Nanobody changes at the interface with a Corallococcus YCII-related protein

The target is a YCII-related domain-containing protein from Corallococcus, possibly a single domain of it: MSTDGTYLAVFLSNKMSPRWRAWYAMSDDERRAKDEEGFSALRAWDEKHRDVIVYEGGPLGKTKRTSPDGVADVVNELTVFVVVRAPSHEAAAKLFENHPHFTIFPCDAVDVMPLLSGLPKA

The starting nanobody, numbered sequentially like the target: QVQLQESGGGLVQAGGSLRLSCAASGTISSNSPMGWYRQAPGKEREFVATIRNPDNTNYADSVKGRFTISRDNAKNTVYLQMNSLKPEDTAVYYCAVDNDDDIYKPYWGQGTQVTVSS

Predicted complex (target, then binder):
């Protein structure tokens, strides 16, 4: 199955990085101001791209990892996700240029990947 | 819900040592980043040290070689061994844990005072 023009965007964060250490060091007043600026910018981004957002997504919480060894509590770098529609992979990736999650909030990057087709047809 | 309690602060002579502890209540992933920050009067809070595991630690340049961060996952506790203390190390030391309950907000302790006399 080919892609149907939908893409998963996952924001990534190394929470031990210099960006995150600077974020944690902010005063409460500075953080509050950044929160206000950031949430306003996120709302603006969402409104601008309303027509291409397939699933709003949002912040990701704690991780349980299931493997052949069972279920474990782990920490990964996956921070926020959204699903979008775009005419190409390049166009999908360009939607996230200058995104508030890394221009105001300290996320390091966003990975944009096509959603591949589901189960094979009988 | 995670609550953090620092201990081990106090008054110490320049050149001396202190060991700070931070005990966490609640469930913490064994690889959740934990760290120490400090704030002196009239100054901005600054990064001191952070740890995920023994092979993944970071230190501020001002404390490298003098401070050692470690953690004991069985006790949900992070430690800061502070050697060769200087008057400029005087500050309130805060423990922080990122447990992914809020993507931009870690848990903070109440702080413990470290005072280094000349």
């Amino acid at each position: 199955m080919s892609t149907d023009g939908t893409y998963l965007a996952v924001f990534l964060s190394n929470k031990m990085s210099p960006r995150w250490r600077a974020w944690y060091a902010m005063s409460d007043d500075e953080r509050r101001a950044k929160d206000e600026e950031g949430f306003s910018a996120l709302r603006a981004w969402d409104e601008k791209h309303r027509d291409v957002i397939v699933y709003e997504g949002g912040p990701l919480g704690k991780t349980k990892r299931t493997s052949p060894d069972g279920v474990a509590d782990v920490v990964n770098e996956l921070t926020v996700f959204v699903v979008v529609r775009a005419p190409s992979h390049e166009a999908a990736a360009k939607l996230f240029e200058n995104h508030p999650h890394f221009t105001i909030f300290p996320c390091d990057a966003v990975d944009v990947m096509p959603l591949l087709s589901g189960l094979p047809k009988a | 819900q995670v609550q953090l309690q620092e201990s081990g602060g106090g008054l110490v002579q320049a050149g001396g040592s202190l060991r700070l502890s931070c005990a966490a209540s609640g469930t913490i992933s064994s690889n959740s980043p934990m760290g120490w920050y400090r704030q002196a009067p009239g100054k901005e809070r600054e990064f001191v040290a952070t740890i995920r595991n023994p092979d993944n630690t970071n230190y501020a340049d001002s404390v490298k070689g003098r401070f050692t961060i470690s953690r004991d996952n069985a006790k949900n506790t992070v430690y800061l061994q502070m050697n060769s203390l200087k008057p400029e190390d005087t500050a309130v030391y805060y423990c922080a844990v990122d447990n992914d309950d809020d993507i931009y907000k870690p848990y903070w302790g109440q702080g413990t005072q470290v005072t280094v006399s000349s």

All structures and binding changes described here are computational predictions, not experimental observations.

1. The first mutant combined D100Y and D101Q in CDR3 and was expected to be a weaker binder than the starting design, which remained the baseline. Asp100 had formed a salt bridge with target Lys15. Tyrosine lay against target Lys15, Lys62 and Val75, and Gln101 also reached Lys62, but neither could pair with a positive charge. Removing acids beside these lysines was a plausible cost.

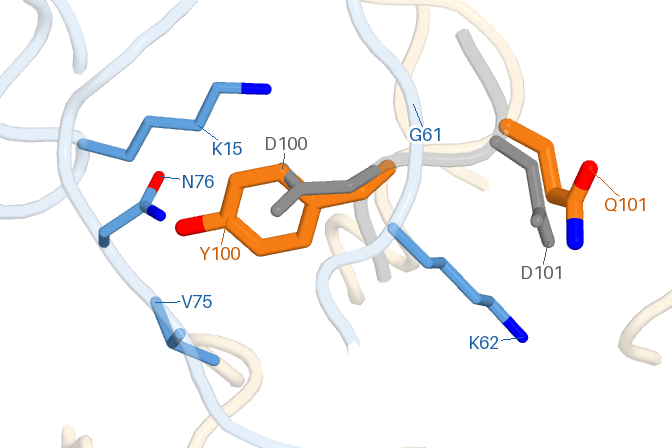
D100Y and D101Q beside target Lys15, Lys62 and Val75, with old side chains gray, new ones orange and target residues blue. Dashes in these pictures mark polar contacts in a single prediction; the text counts only contacts that most of the models share.

2. With T27K and S32E in CDR1, predicted affinity was essentially unchanged, and neither change was kept. Lys27 found no stable partner, whereas Glu32 and the existing Asp100 both made new salt bridges to target Lys62. Perhaps offsetting these, binder Asn31 lost its hydrogen bond to the backbone of target Val75 and its contact with Val74.

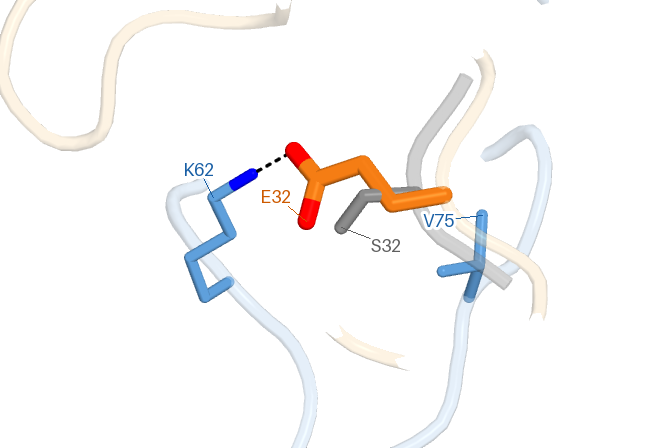
S32E with target Lys62 and Val75.

3. N31Y in CDR1 and Y104N in CDR3 were predicted to destabilize the complex severely and were discarded. The mutant could not be placed reliably, so only the old contacts offered clues. Asn31 had bonded to the target's Val75 backbone. Tyr104 had nestled among target Trp20, Trp23, His101, Phe105, Pro106 and Cys107, hydrogen bonding to Trp23 and His101. A small amide seemed a poor replacement in that largely aromatic pocket.

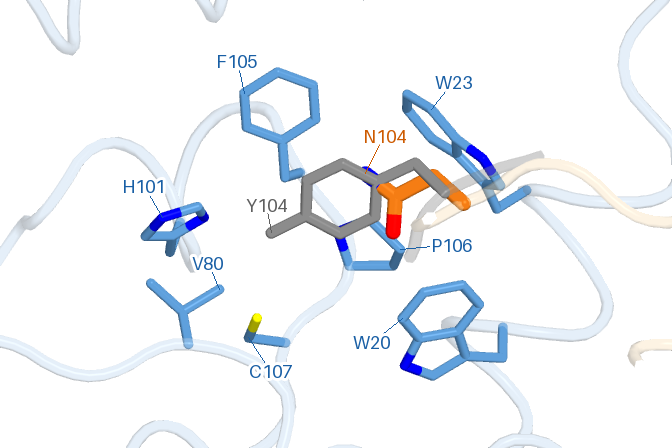
Y104N among target Trp20, Trp23, His101, Phe105, Pro106 and Cys107.

4. The modelled interaction got stronger with D100E and P106N, both in CDR3, and this mutant became the baseline. Glutamate kept the negative charge with one more methylene of reach, and its salt bridge went to target Lys62 instead of Lys15. Asn106 rested on target Tyr24 as proline had. Framework Arg45 gained a hydrogen bond to the backbone of target Ala25, although Asn31 lost its bond to the target's Val75.

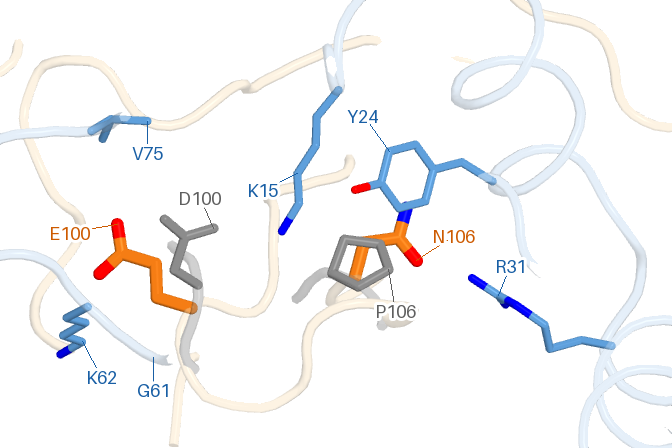
D100E and P106N with target Lys15, Tyr24 and Lys62.

5. Pairing S29L in CDR1 with I103D in CDR3 was expected to reduce affinity sharply, so the baseline stood. No trustworthy binding mode emerged. Ser29 had only grazed target Val75, but Ile103 had sat against target Pro59 and Thr79, with its backbone bonded to Lys15. Putting a carboxylate, which is costly to strip of water, on that fairly nonpolar patch was the likelier problem.

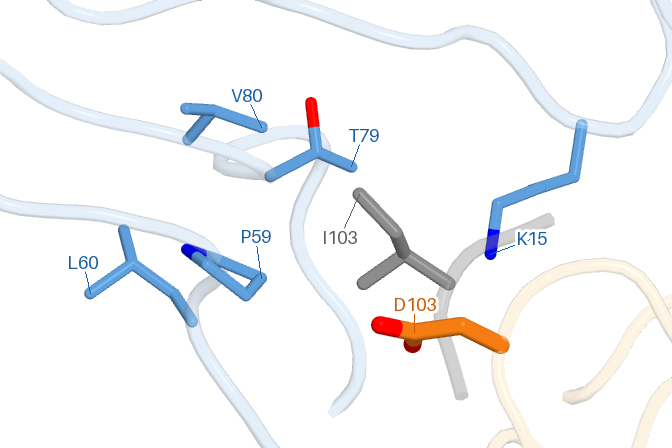
I103D with target Lys15, Pro59 and Thr79.

6. The next mutant carried N31D in CDR1, I51L and N56Q in CDR2, and D101E in CDR3. Its modelled interface deteriorated, and it was dropped. Asp31 still lay against target Val75, and residues 51 and 56 stayed at the fringe of target Met16. Glu101 lost the faint contact that aspartate had with target Lys62. These small differences did not really explain the outcome.

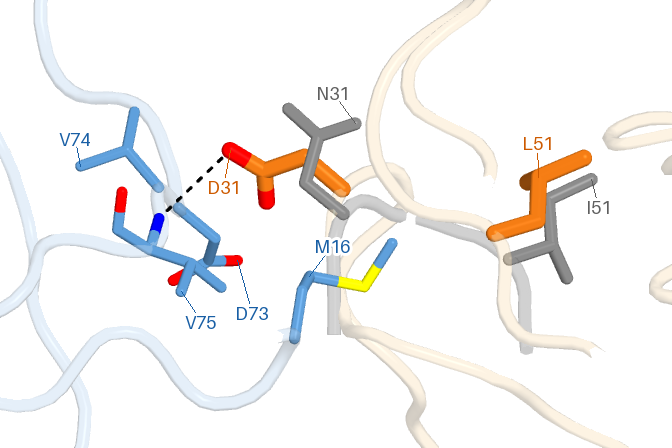
N31D and I51L with target Met16 and Val75.

7. N58I in CDR2 together with K105S in CDR3 was predicted to stabilize the complex, and both entered the baseline. Asn58 had merely brushed target Met16 and Arg21, whereas isoleucine settled against Met16, a natural partner for an aliphatic side chain. Ser105 remained peripheral, but a positive charge near target Arg31 was gone, and binder Asn106 now hydrogen bonded to that arginine. Either change could have helped.

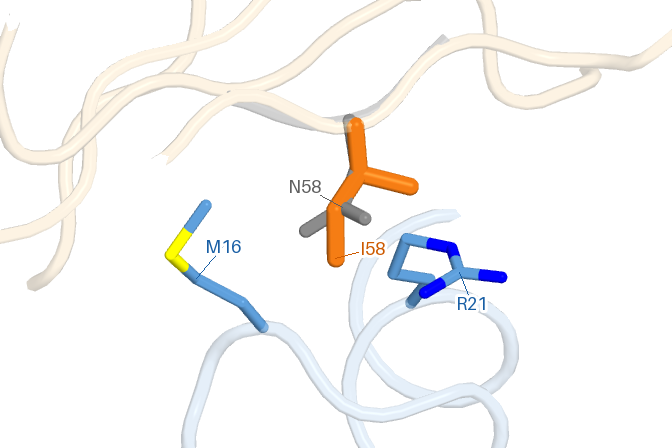
N58I with target Met16 and Arg21.

8. T27I in CDR1, with D98L, I103V and S105V in CDR3, gave a mutant expected to be a much weaker binder, and none was retained. Its position on the target was uncertain. Leucine could not reproduce the salt bridge from Asp98 to target Lys15 or the hydrogen bond to Tyr24, and valine shortened the side chain resting on target Pro59 and Thr79. Residues 27 and 105 had been marginal contacts, but the blame could not be assigned.

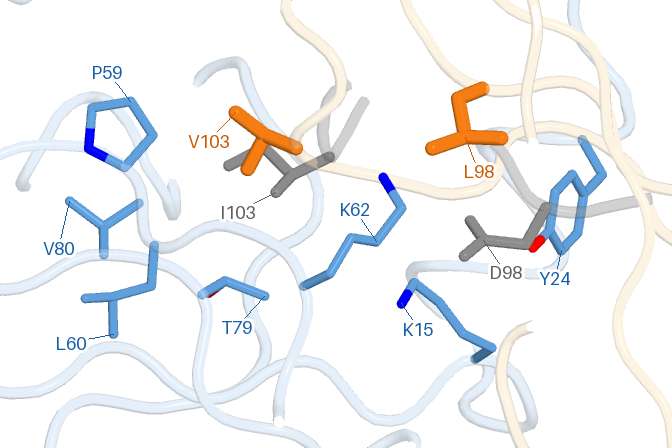
I103V and D98L with target Lys15, Tyr24, Pro59 and Thr79.

9. The modelled interaction got weaker with P33S in CDR1 and I103Y in CDR3, leaving the baseline in place. Ser33 kept proline's contact with target Met16 but not with Lys15. Tyr103 left target Pro59, lay against Lys15, Trp20 and Thr79, and made hydrogen bonds to Lys15, Tyr24 and the Asn76 backbone. Meanwhile binder Arg45, Asp98 and Tyr104 lost hydrogen bonds to the target, suggesting that the ring was accommodated at the expense of other contacts.

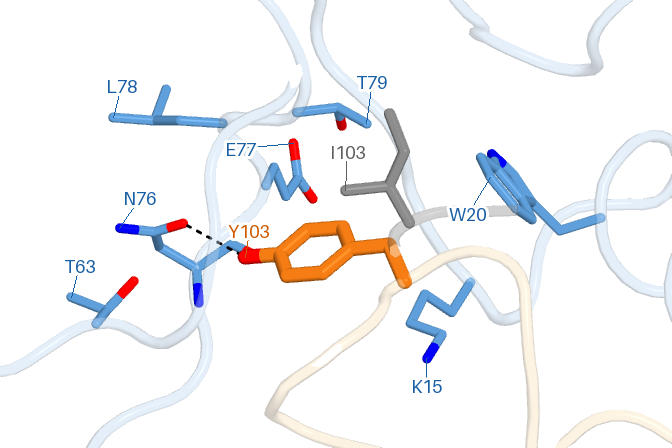
I103Y with target Lys15, Trp20, Asn76 and Thr79.

10. R52S in CDR2, combined with D98P, I103L and N106A in CDR3, was expected to enhance affinity, and the mutant became the baseline. Leu103 kept target Pro59 and Thr79 and also reached Trp20. Pro98 gave up aspartate's salt bridge and hydrogen bond but fitted against target Lys15 and Tyr24, possibly stiffening the loop too. Ser52 and Ala106 still met target Met16 and Tyr24, respectively, though the bond to Arg31 disappeared. Binder Asn31 and Arg45 bonded to the backbones of target Val75 and Tyr24. Better nonpolar fit may have outweighed the polar losses.

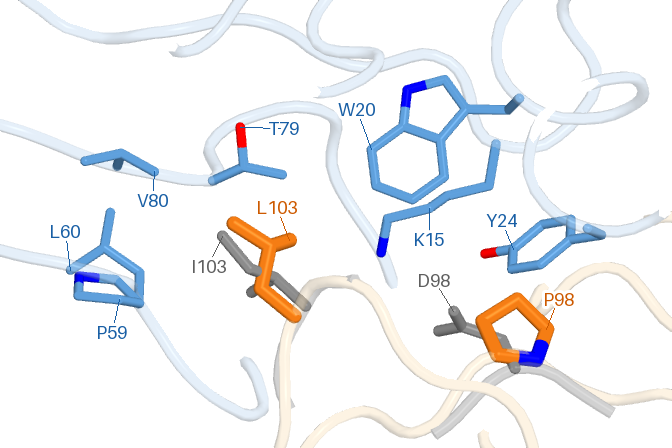
I103L and D98P with target Lys15, Trp20, Tyr24, Pro59 and Thr79.

11. For I58A in CDR2 and D101R in CDR3, the modelled interface deteriorated, and the changes were set aside. Alanine hardly reached target Met16, and binder Ser52 lost its contact there as well. Asp101 had leaned on target Lys62, but arginine had no consistent partner, as might be expected of a positive charge beside lysine. Both changes offered plausible explanations.

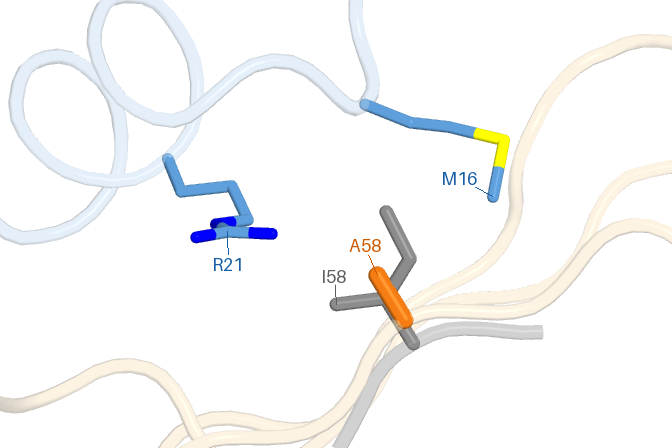
I58A with target Met16 and Arg21.

12. This mutant had P33L in CDR1, S52I in CDR2, and L103D and A106L in CDR3. It was predicted to destabilize the complex greatly and went no further. Leu33 moved from target Met16 to Lys15, while Ile52 and Leu106 kept their predecessors' partners. Asp103 formed a salt bridge with target Lys15 but abandoned Trp20, Pro59 and Thr79. Even with another new salt bridge, from binder Asp102 to target Arg31, charge pairing apparently could not replace the lost packing.

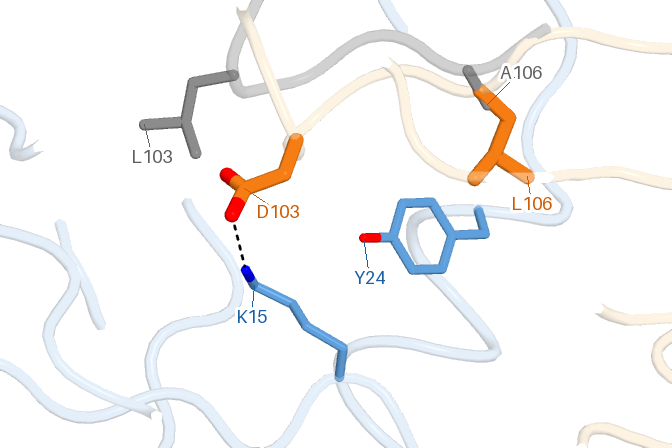
L103D and A106L with target Lys15 and Tyr24, the old binder laid onto the new pose.

13. S52N in CDR2 and P98V in CDR3 were expected to reduce affinity and were not adopted. Asn52 contacted target Met16 just as serine had. Val98 held on to target Lys15 but lost Tyr24, and binder Leu103 slipped away from target Trp20. This suggested that proline had contributed through its ring shape or backbone restraint, beyond simply being nonpolar.

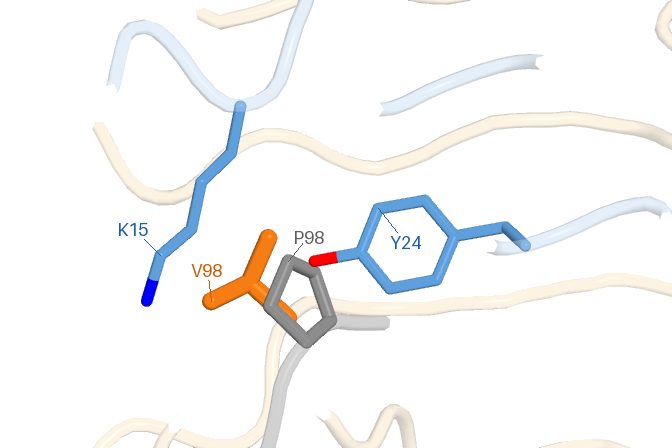
P98V with target Lys15 and Tyr24.

14. With T50R and N56F in CDR2, the modelled interaction got much weaker, and the baseline was retained. Threonine had contacted only target Met16, while arginine also reached Tyr24 and bonded to the Lys15 backbone. Phe56 made less contact with Met16 than asparagine had. The mutant gained contacts elsewhere, including with target Arg21, so the contacts alone did not explain the drop. Crowding by the larger side chains was one possibility.

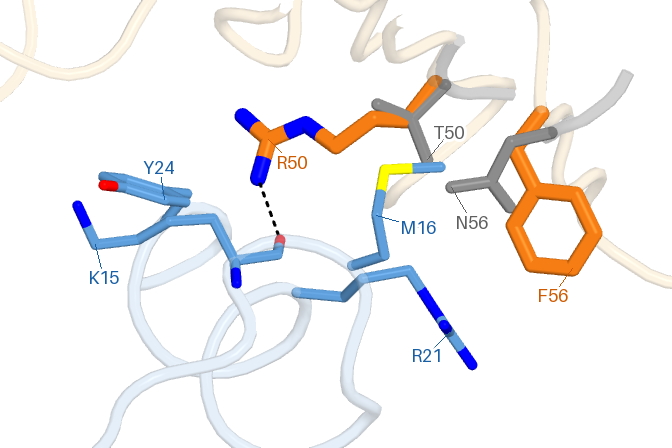
T50R and N56F with target Lys15, Met16, Arg21 and Tyr24.

15. S29A in CDR1 with Y104N in CDR3 was expected to make a far weaker binder and was rejected. Residue 29 was only at the edge of the interface before and after. Asn104 lost the entire pocket around target Trp20, Trp23 and His101, bonding instead to Arg31 as the nanobody adopted a different orientation. Together with the third mutant, this pointed to Tyr104 as an anchor.

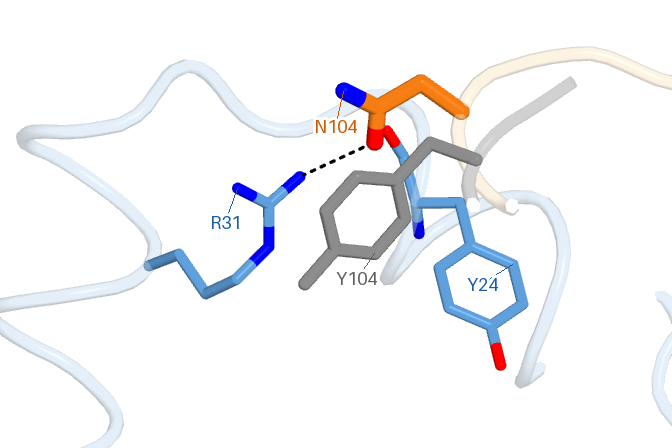
Y104N with target Tyr24 and Arg31, the old binder laid onto the new pose.

16. S32Y in CDR1, T50Y in CDR2, and S105G and A106G in CDR3 were together predicted to destabilize the complex, so the baseline held. Tyr32 bonded to target Lys15 and lay on Val75, from which binder Asn31 withdrew. Tyr50 spanned target Met16 and Arg21. Gly105 made a backbone hydrogen bond to target Tyr24, but Gly106 lost most of alanine's contact with it, and binder Arg45 lost its bond there. Adjacent glycines may also have loosened the loop.

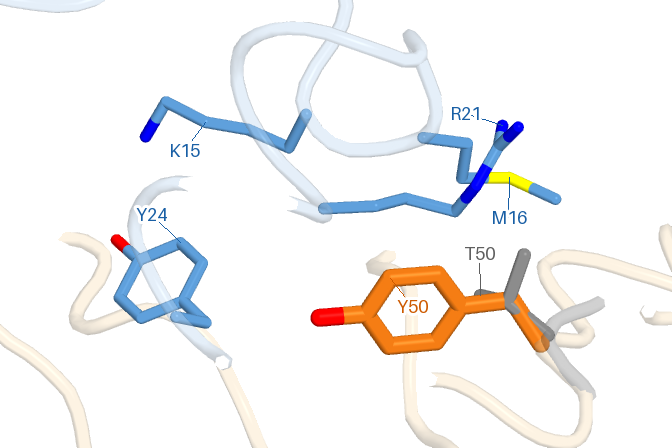
T50Y with target Lys15, Met16, Arg21 and Tyr24.

17. The modelled interface deteriorated with S29M in CDR1 and E100Q in CDR3, and neither was kept. Methionine made fuller contact than serine with target Asp73, Val74 and Val75, but binder Asn31 lost its bond to the Val75 backbone. Gln100 still lay against target Lys62. Since glutamine has nearly the shape of glutamate, any cost at this position probably came from the missing charge.

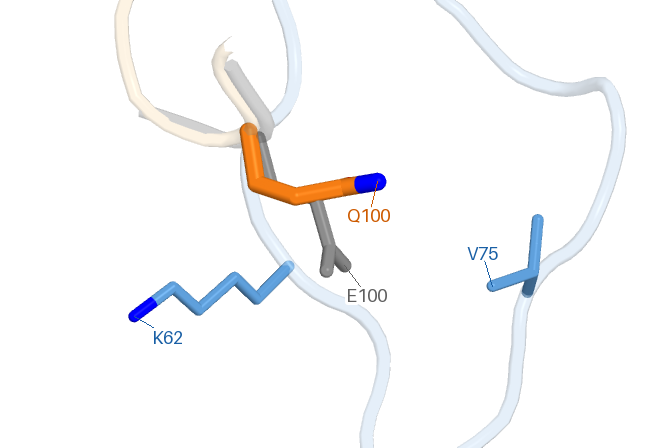
E100Q with target Lys62 and Val75.

18. S32R in CDR1, S52T in CDR2, and P98N and E100G in CDR3 were expected to reduce affinity greatly and were not carried forward. Arg32 brought a positive charge close to target Lys15, and Gly100 kept only a glancing contact with Lys62. Asn98 bonded to target Tyr24 but left Lys15, while Thr52 stayed on Met16. Binder Leu103 also lost target Trp20. Charge repulsion and poorer CDR3 packing may both have contributed.

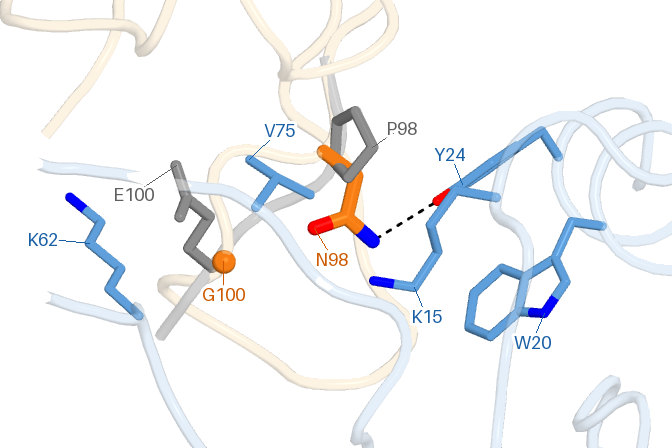
P98N and E100G with target Lys15, Tyr24 and Lys62.

The best design was the tenth mutant, which differed from the start by R52S, N58I, D98P, D100E, I103L, K105S and P106A. It had a confidently modelled interface and was expected to be a much stronger binder than the starting nanobody.

Its sequence was: QVQLQESGGGLVQAGGSLRLSCAASGTISSNSPMGWYRQAPGKEREFVATISNPDNTIYADSVKGRFTISRDNAKNTVYLQMNSLKPEDTAVYYCAVPNEDDLYSAYWGQGTQVTVSS

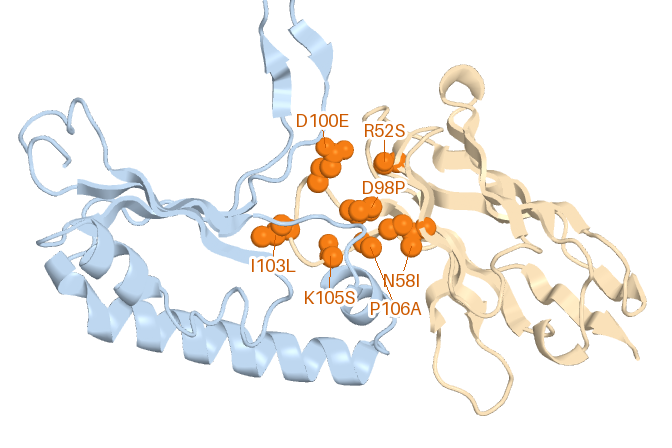
The final complex, with the target pale blue, the binder pale orange and the side chains that differ from the start as orange spheres.

Because changes always came in groups, preferences at individual positions remained inferences. The predictions favored an interface centered on CDR3, with Tyr104 in the target's aromatic pocket and Leu103 against target Trp20, Pro59 and Thr79. They favored Pro98 between target Lys15 and Tyr24, and acidic Glu100 and Asp101 beside Lys62. Around target Met16, they favored binder Pro33, compact Thr50 and Ser52, and aliphatic Ile58. Binder Ala106 and framework Tyr37 and Trp108 covered target Tyr24, while Asn31 and Arg45 hydrogen bonded to the target backbone.

The predictions disfavored mutants with asparagine at binder position 104, aspartate at 103, bulky side chains at 50, no negative charge at 100, or arginine near the target's Lys15 and Lys62. Extra salt bridges and hydrogen bonds generally did not pay off when the existing packing was lost.